# Minibinder design against a Bacillales GGDEF domain-containing protein

Target, a GGDEF domain-containing protein from Bacillales: MALSLARGGAEFPTPNRRLFHDRFKQAIKEAERYGRKMAVLYMDMDKFKSINDTLGHDVGDELLKQVAERVSGCLRESDLFARQGGDEFTILLAEIRDEQDAIEVAHRILSSLQEPWKIREHIFTTTSSLGVSFYPSDAITRRTLVKYADDALYDAKQSGKNNVKIYSQRLETISEKA

Starting binder: NEEELEQILNKIILYIKPVIKYAKILRRLIKNGASEEEISIVRDALISAINSLIDLIRKYKEKLQ

The predicted pose of the binder on its target:
């Protein structure tokens, strides 16, 4: 039930955000109980406003639906996926073995969303940017995990977009540079 | 009560992990003369991790006494 809503994609603005929140809280309880590691990915589509302005909101709406389909194809049944609003999405990888697992998923999503889009009569390409935070190594609460993933997304967008940035790696780079 | 205590201890151990991580990073930045901006970012992360641990300990303090 919760997994089908998470995989349902772009049609869930406000109710799916609350449902995502509740499912996230449950996933944290399970991760604590079973000693699991998790990753939070925060994502947006590069140039989404330009696509809307140039090709129209109908194309933009269809793009978000197809984004949800492609992202869902990269995720497992236990993973959660929700639209936060506009072209922003949050993904919870509910069980990872290590941080490299999450990085591989993030790159699969990046690559999948970079493939050409065919929507109505339009064929175009675009890219996405992703930020990643890790439970429990970065934070142990939902709010902080999402905040840190969002901070990493901001860095991805400032670093040229079409990339993945990891919250903990940013902090490690600062430490090693000094 | 014994199982409940074990769960509390496991949570404390879990919440300490980011505190240790950010404390180590911050110590290294200060030793190496990093900028105030860089230090501020890690200091904020450390404070957030500490506040989470404090809230947890405060919640369960009576059960540990």

All structures and binding outcomes here were computed, not measured.

Variant 1. The binder's Ser48, on helix 2, grazed target Thr144 and Tyr148. When S48T was tried, predicted binding rose, and this variant became the current lead. Thr48 touched the same residues just as lightly, so the contacts did not explain the gain.

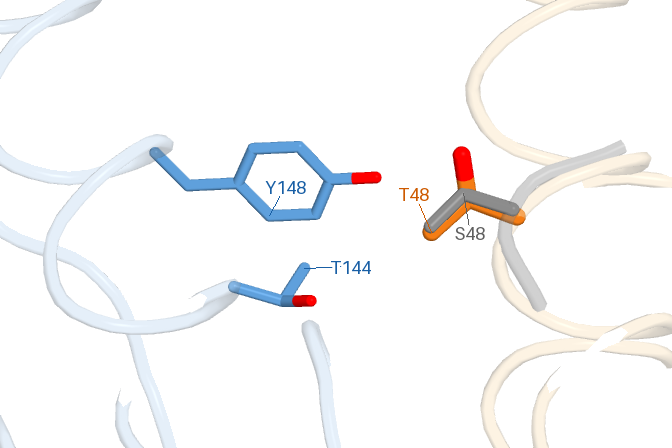
S48T beside target Thr144 and Tyr148, with the old side chain gray, the new one orange and target residues blue. Throughout, dashed lines are the polar contacts of just the one model drawn; some don't hold up in repeat predictions, and the text doesn't count them.

Variant 2. K21H and E38G replaced Lys21 on helix 1, salt-bridged to target Asp138, and Glu38 on helix 2, which rested against target Ile174. The predicted outcome, relative to the current lead, was a loss. No reliable pose emerged. Removing the charge at 21 or the side chain at 38 could each have been responsible.

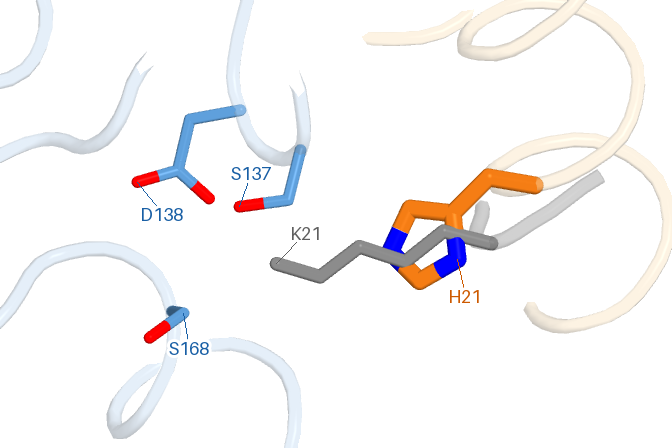
K21H with target Ser137, Asp138 and Ser168.

Variant 3. L14I and K21A changed Leu14, which lay against target Glu32 and Pro136, and again the lysine paired with target Asp138. The computed consequence for complex formation was a large loss. The binder could not be placed with confidence. Both variants lacking the lysine fared poorly, suggesting that its salt bridge mattered, though neither isolated it.

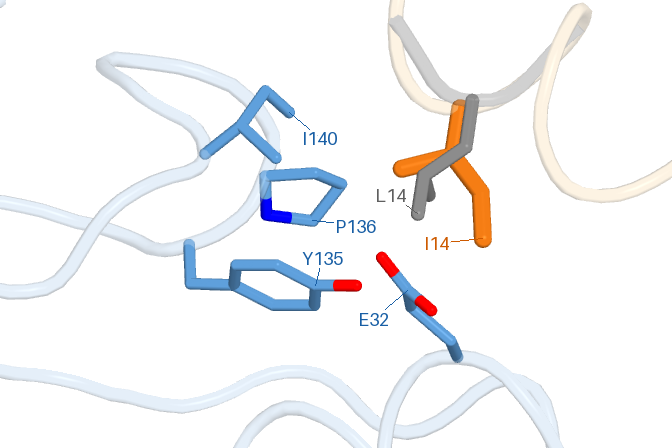
L14I with target Glu32, Tyr135, Pro136 and Ile140.

Variant 4. K21R put arginine in place of the same partner of target Asp138. Taking on this swap left modelled binding about the same, and it was not kept. Arg21 bridged to target Asp138 and Glu99 and hydrogen-bonded to target Ser137 and Ser168. Retaining the positive charge may have been enough, since the extra contacts brought no clear benefit.

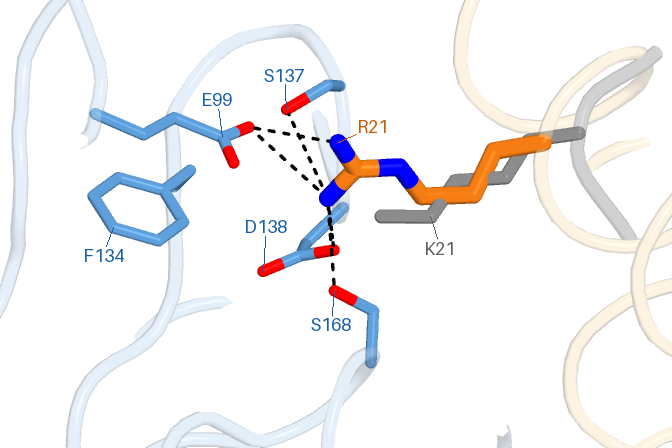
K21R with target Glu99, Ser137, Asp138 and Ser168.

Variant 5. T48K replaced the threonine that brushed target Thr144 and Tyr148. Compared with the current lead, it was predicted to reduce affinity. The pose was uncertain, but a long, positive side chain may have been unwelcome near target Lys147.

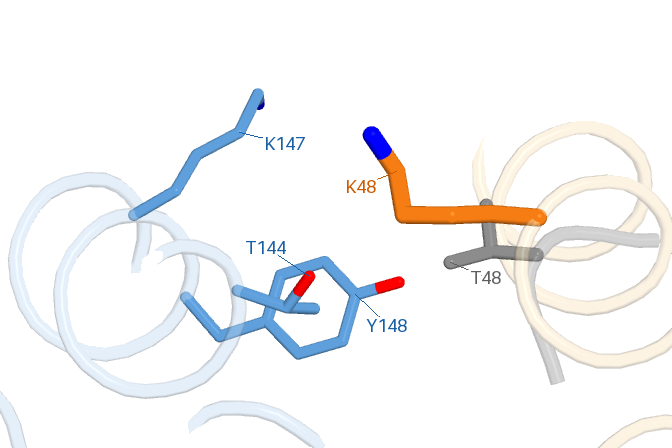
T48K with target Thr144, Lys147 and Tyr148.

Variant 6. I41Y changed Ile41 on helix 2, then in slight contact with target Arg170 and Leu171. The mutant was expected to bind about as well as the current lead and was set aside. Tyr41 hydrogen-bonded to target Asp151 and Arg170 and lay against target Tyr167 and Leu171. Elsewhere, binder Lys11 lost its salt bridge to target Glu32, perhaps offsetting these additions.

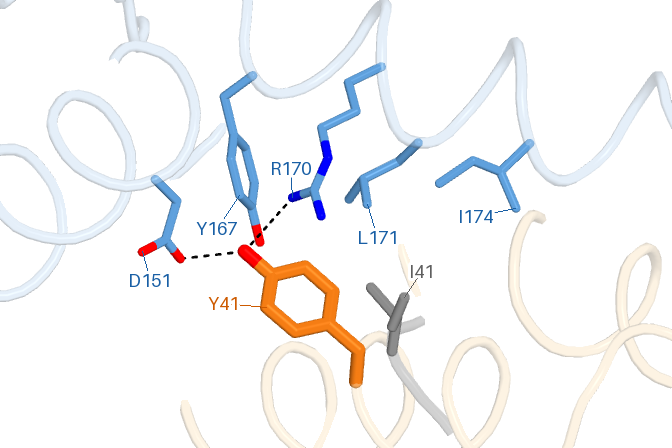
I41Y with target Asp151, Tyr167, Arg170 and Leu171.

Variant 7. Y22F and S52D came together. Binder Tyr22 had hydrogen-bonded to the target's Asp138 backbone and contacted its Asp138, Tyr167 and Leu171, while binder Ser52 skimmed target Thr141. Binding rose, per the model, and both swaps were kept. Phe22 lost the hydrogen bond but retained the packing and added target Tyr148, and Asp52 still only skimmed target Thr141. This largely nonpolar patch may suit a ring without a hydroxyl, but neither swap was tested alone.

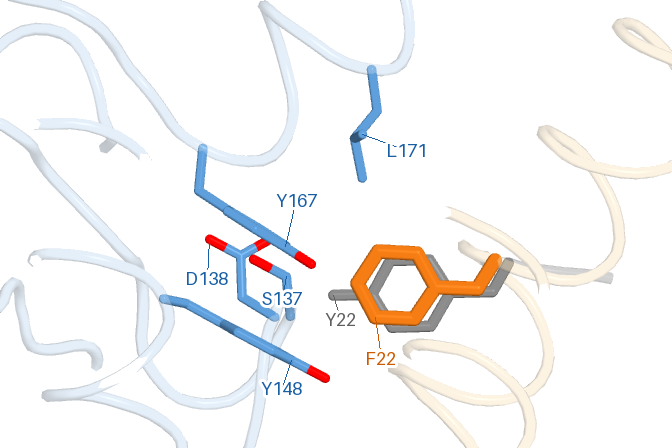
Y22F with target Asp138, Tyr148, Tyr167 and Leu171.

Variant 8. P18F replaced a helix 1 proline that only just reached the target loop from Pro136 to Ala139. Against the current lead, the predicted outcome was a gain, and the swap was carried forward. Phe18 settled against target Ser137 and Asp138. The pose shifted, with binder Lys11 and Tyr15 gaining contacts to target Ile140 and binder Leu14 leaving target Glu32 and Pro136. The ring probably covered the loop better, and removing proline may also have regularized the helix.

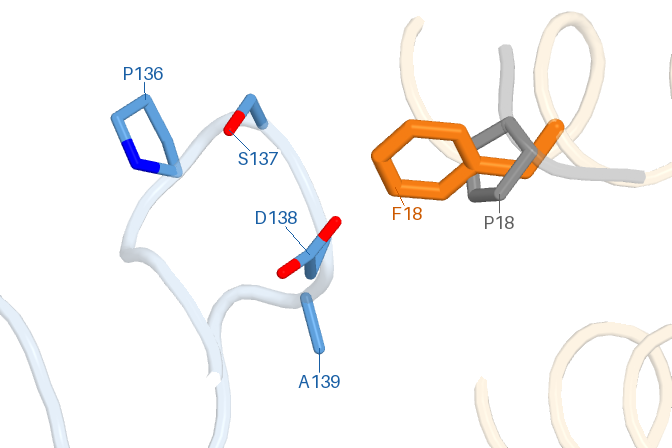
P18F with target Pro136 to Ala139, the old binder laid onto the new pose.

Variant 9. E38L and V42E changed Glu38, which leaned on target Ile174, and Val42, which grazed target Leu171 and Ile174. For complex formation, the predicted consequence was a large loss. No dependable pose was found. A carboxylate facing those hydrophobic residues was a plausible cause, although E38L may have contributed.

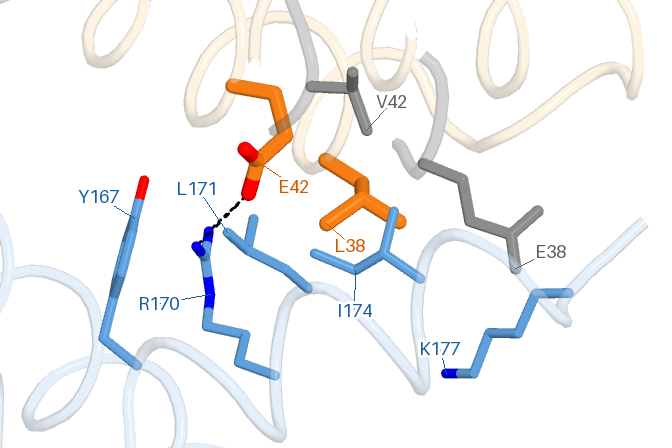
V42E and E38L with target Arg170, Leu171, Ile174 and Lys177.

Variant 10. F18N removed the ring lying on target Ser137 and Asp138. With this swap, the binder suffered a large loss of modelled binding. Asn18 scarcely reached target Ser137, the pose moved, and binder Lys11 lost its salt bridge to target Glu32. Since asparagine also avoided proline's helix distortion, the earlier gain probably depended on the phenylalanine itself.

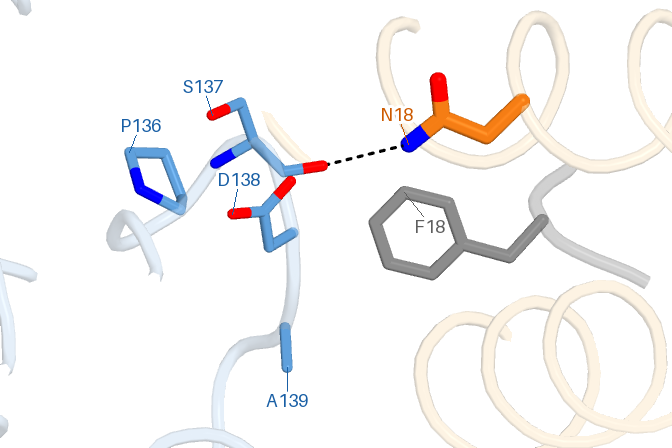
F18N with target Pro136 to Ala139.

Variant 11. K11R and I41L changed Lys11, which bridged to target Glu32 and touched target Ile140, and Ile41, now seated against target Arg170 and Ile174. The pair was predicted to reduce affinity sharply. Arg11 kept the lysine's contacts, whereas Leu41 lost target Ile174, making position 41 the likelier cause.

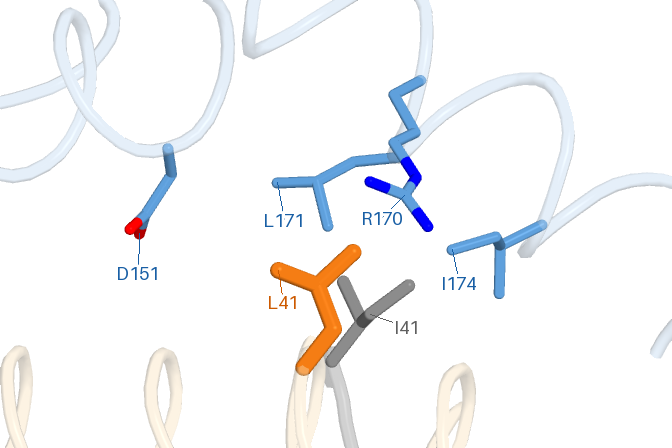
I41L with target Asp151, Arg170, Leu171 and Ile174.

Variant 12. D44K reversed the charge of Asp44 on helix 2, which formed a salt bridge with target Lys147 but also sat near target Asp151. The mutant was expected to bind far less avidly than the current lead. Lys44 found no stable partner. Attraction to target Lys147 had apparently outweighed any repulsion from the nearby acid.

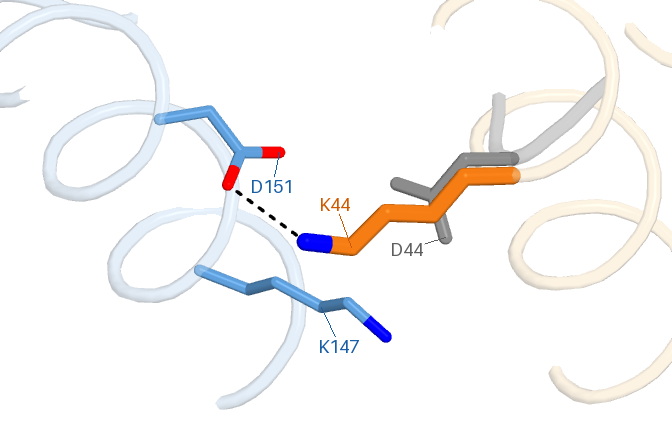
D44K with target Lys147 and Asp151.

Variant 13. E38D shortened the acidic side chain resting on target Ile174. Predicted binding rose, and this became the current lead. Asp38 kept that contact and added a salt bridge to target Lys177, probably because the shorter chain positioned its carboxylate better.

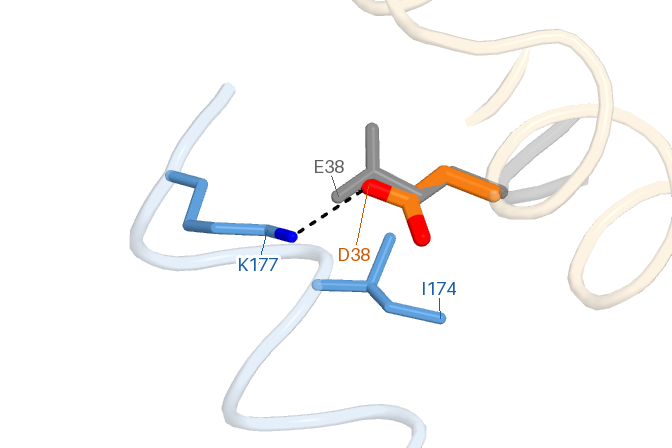
E38D with target Ile174 and Lys177.

Variant 14. Y15I and I41F replaced Tyr15, which touched target Ile140 and hydrogen-bonded to its backbone, and Ile41, which lay on target Arg170 and Ile174. The computed outcome was a gain over the current lead, and both were kept. Ile15 held the packing without the hydrogen bond, while Phe41 spanned target Tyr167, Arg170, Leu171 and Ile174. Broader coverage of that target helix may have helped, but the two swaps' contributions could not be separated.

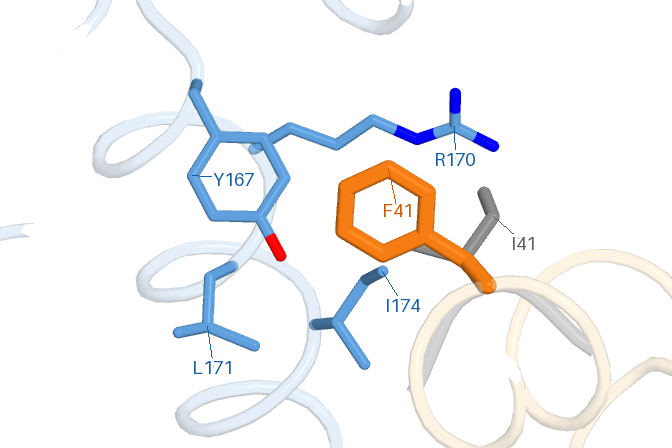
I41F with target Tyr167, Arg170, Leu171 and Ile174.

Variant 15. F22H and F41T changed Phe22, then against target Leu171, and Phe41, spread along the same target helix. The modelled consequence for complex formation was a large loss. His22 kept its contact and hydrogen-bonded to target Tyr167, but Thr41 retained only target Ile174. Together, the more polar residues probably left this hydrophobic surface poorly covered.

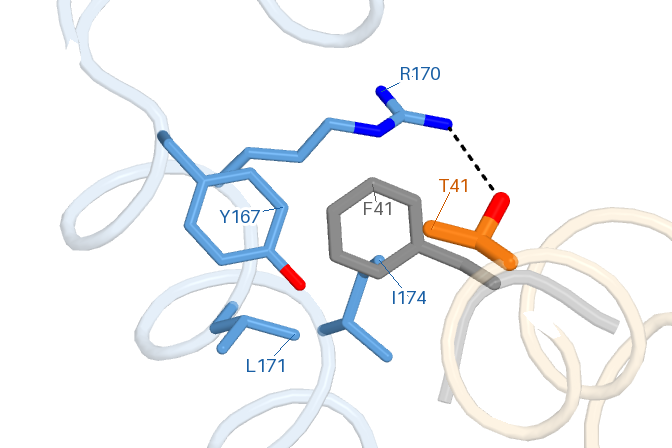
F41T with target Tyr167, Arg170, Leu171 and Ile174.

Variant 16. K11R, now alone, replaced the lysine contacting target Glu32 and Ile140. Adopting it made little difference to predicted binding, so the current lead stood. Arg11 preserved the salt bridge and packing, suggesting that either positive residue served. This also pointed to I41L as the problem in variant 11, although the binder had since changed.

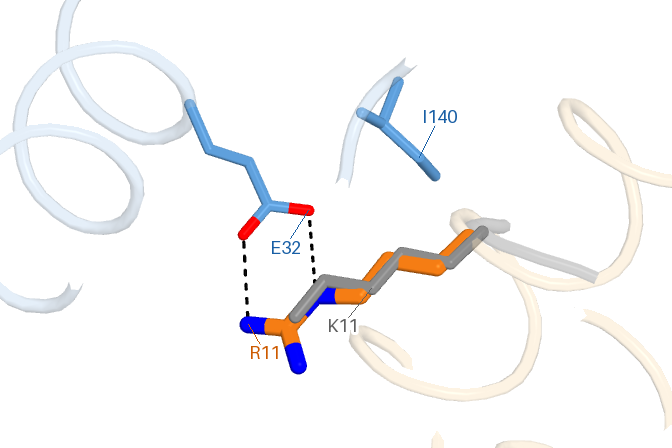
K11R with target Glu32 and Ile140.

Variant 17. K24R changed a helix 1 lysine that had no persistent contact with the target. It was predicted to roughly preserve affinity and was not kept. Arg24 likewise made no lasting contact, which probably explained the result.

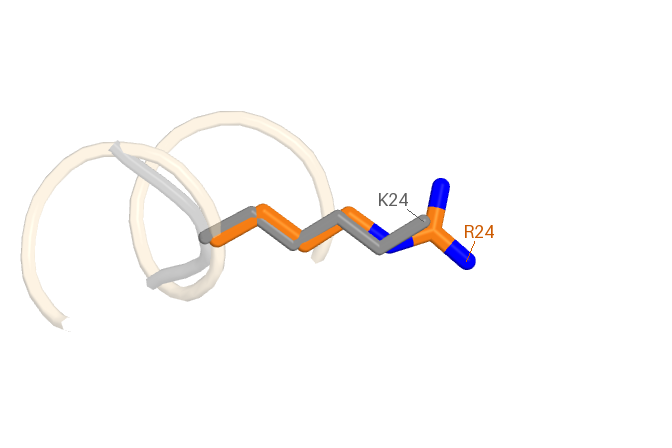
K24R, with no target residue near enough to draw.

Variant 18. F18L and K63A replaced Phe18, which covered target Ser137, Asp138 and Ala139, and Lys63, which had no regular target partner. The mutant was expected to bind far less avidly than the current lead. Leu18 lost target Ser137, Ala63 remained unengaged, and binder Asp52 lost a hydrogen bond to target Thr141. Losing the ring was the likelier cause, in line with F18N, though F18L was not isolated.

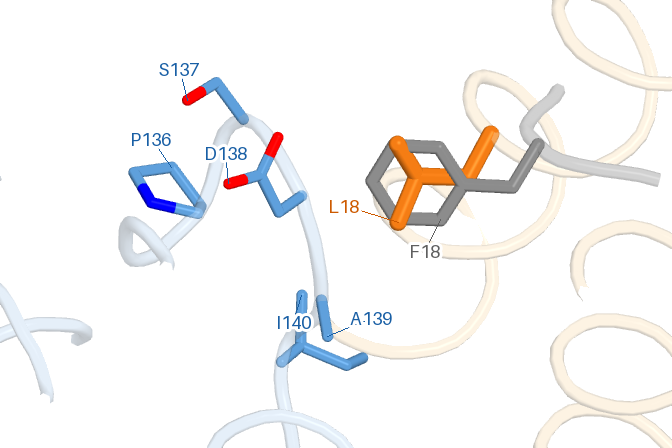
F18L with target Pro136 to Ile140.

The best design overall was variant 14, carrying Y15I, P18F, Y22F, E38D, I41F, S48T and S52D. It was predicted to bind far better than the starting binder, with a confidently modelled interface.

Final binder: NEEELEQILNKIILIIKFVIKFAKILRRLIKNGASEEDISFVRDALITAINDLIDLIRKYKEKLQ

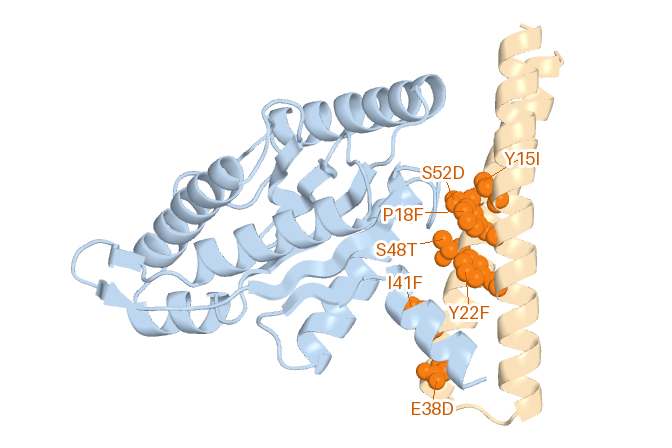
The final complex, with the target pale blue, the binder pale orange and side chains that differ from the start as orange spheres.

The predictions favored aromatic coverage of two target surfaces. On the Ser137 to Ile140 loop, this came from binder Phe18, supported by aliphatic Leu14 and Ile15. On the target helix bearing Tyr167, Leu171 and Ile174, it came from binder Phe22 and Phe41, both introduced in paired swaps, alongside Leu29.

Around these patches, the predictions favored complementary charges: lysine or arginine at binder position 11 for target Glu32, and aspartate at 38 and 44 for target Lys177 and Lys147, respectively. A positive residue at 21 also seemed worth retaining. Threonine was preferred at 48, and binder Asp52 hydrogen-bonded to target Thr141 and Thr144. The clearest things to avoid in the binder were asparagine at 18 and lysine at 44 or 48. Paired swaps also cautioned against leucine at 18, leucine or threonine at 41, and an acid at 42.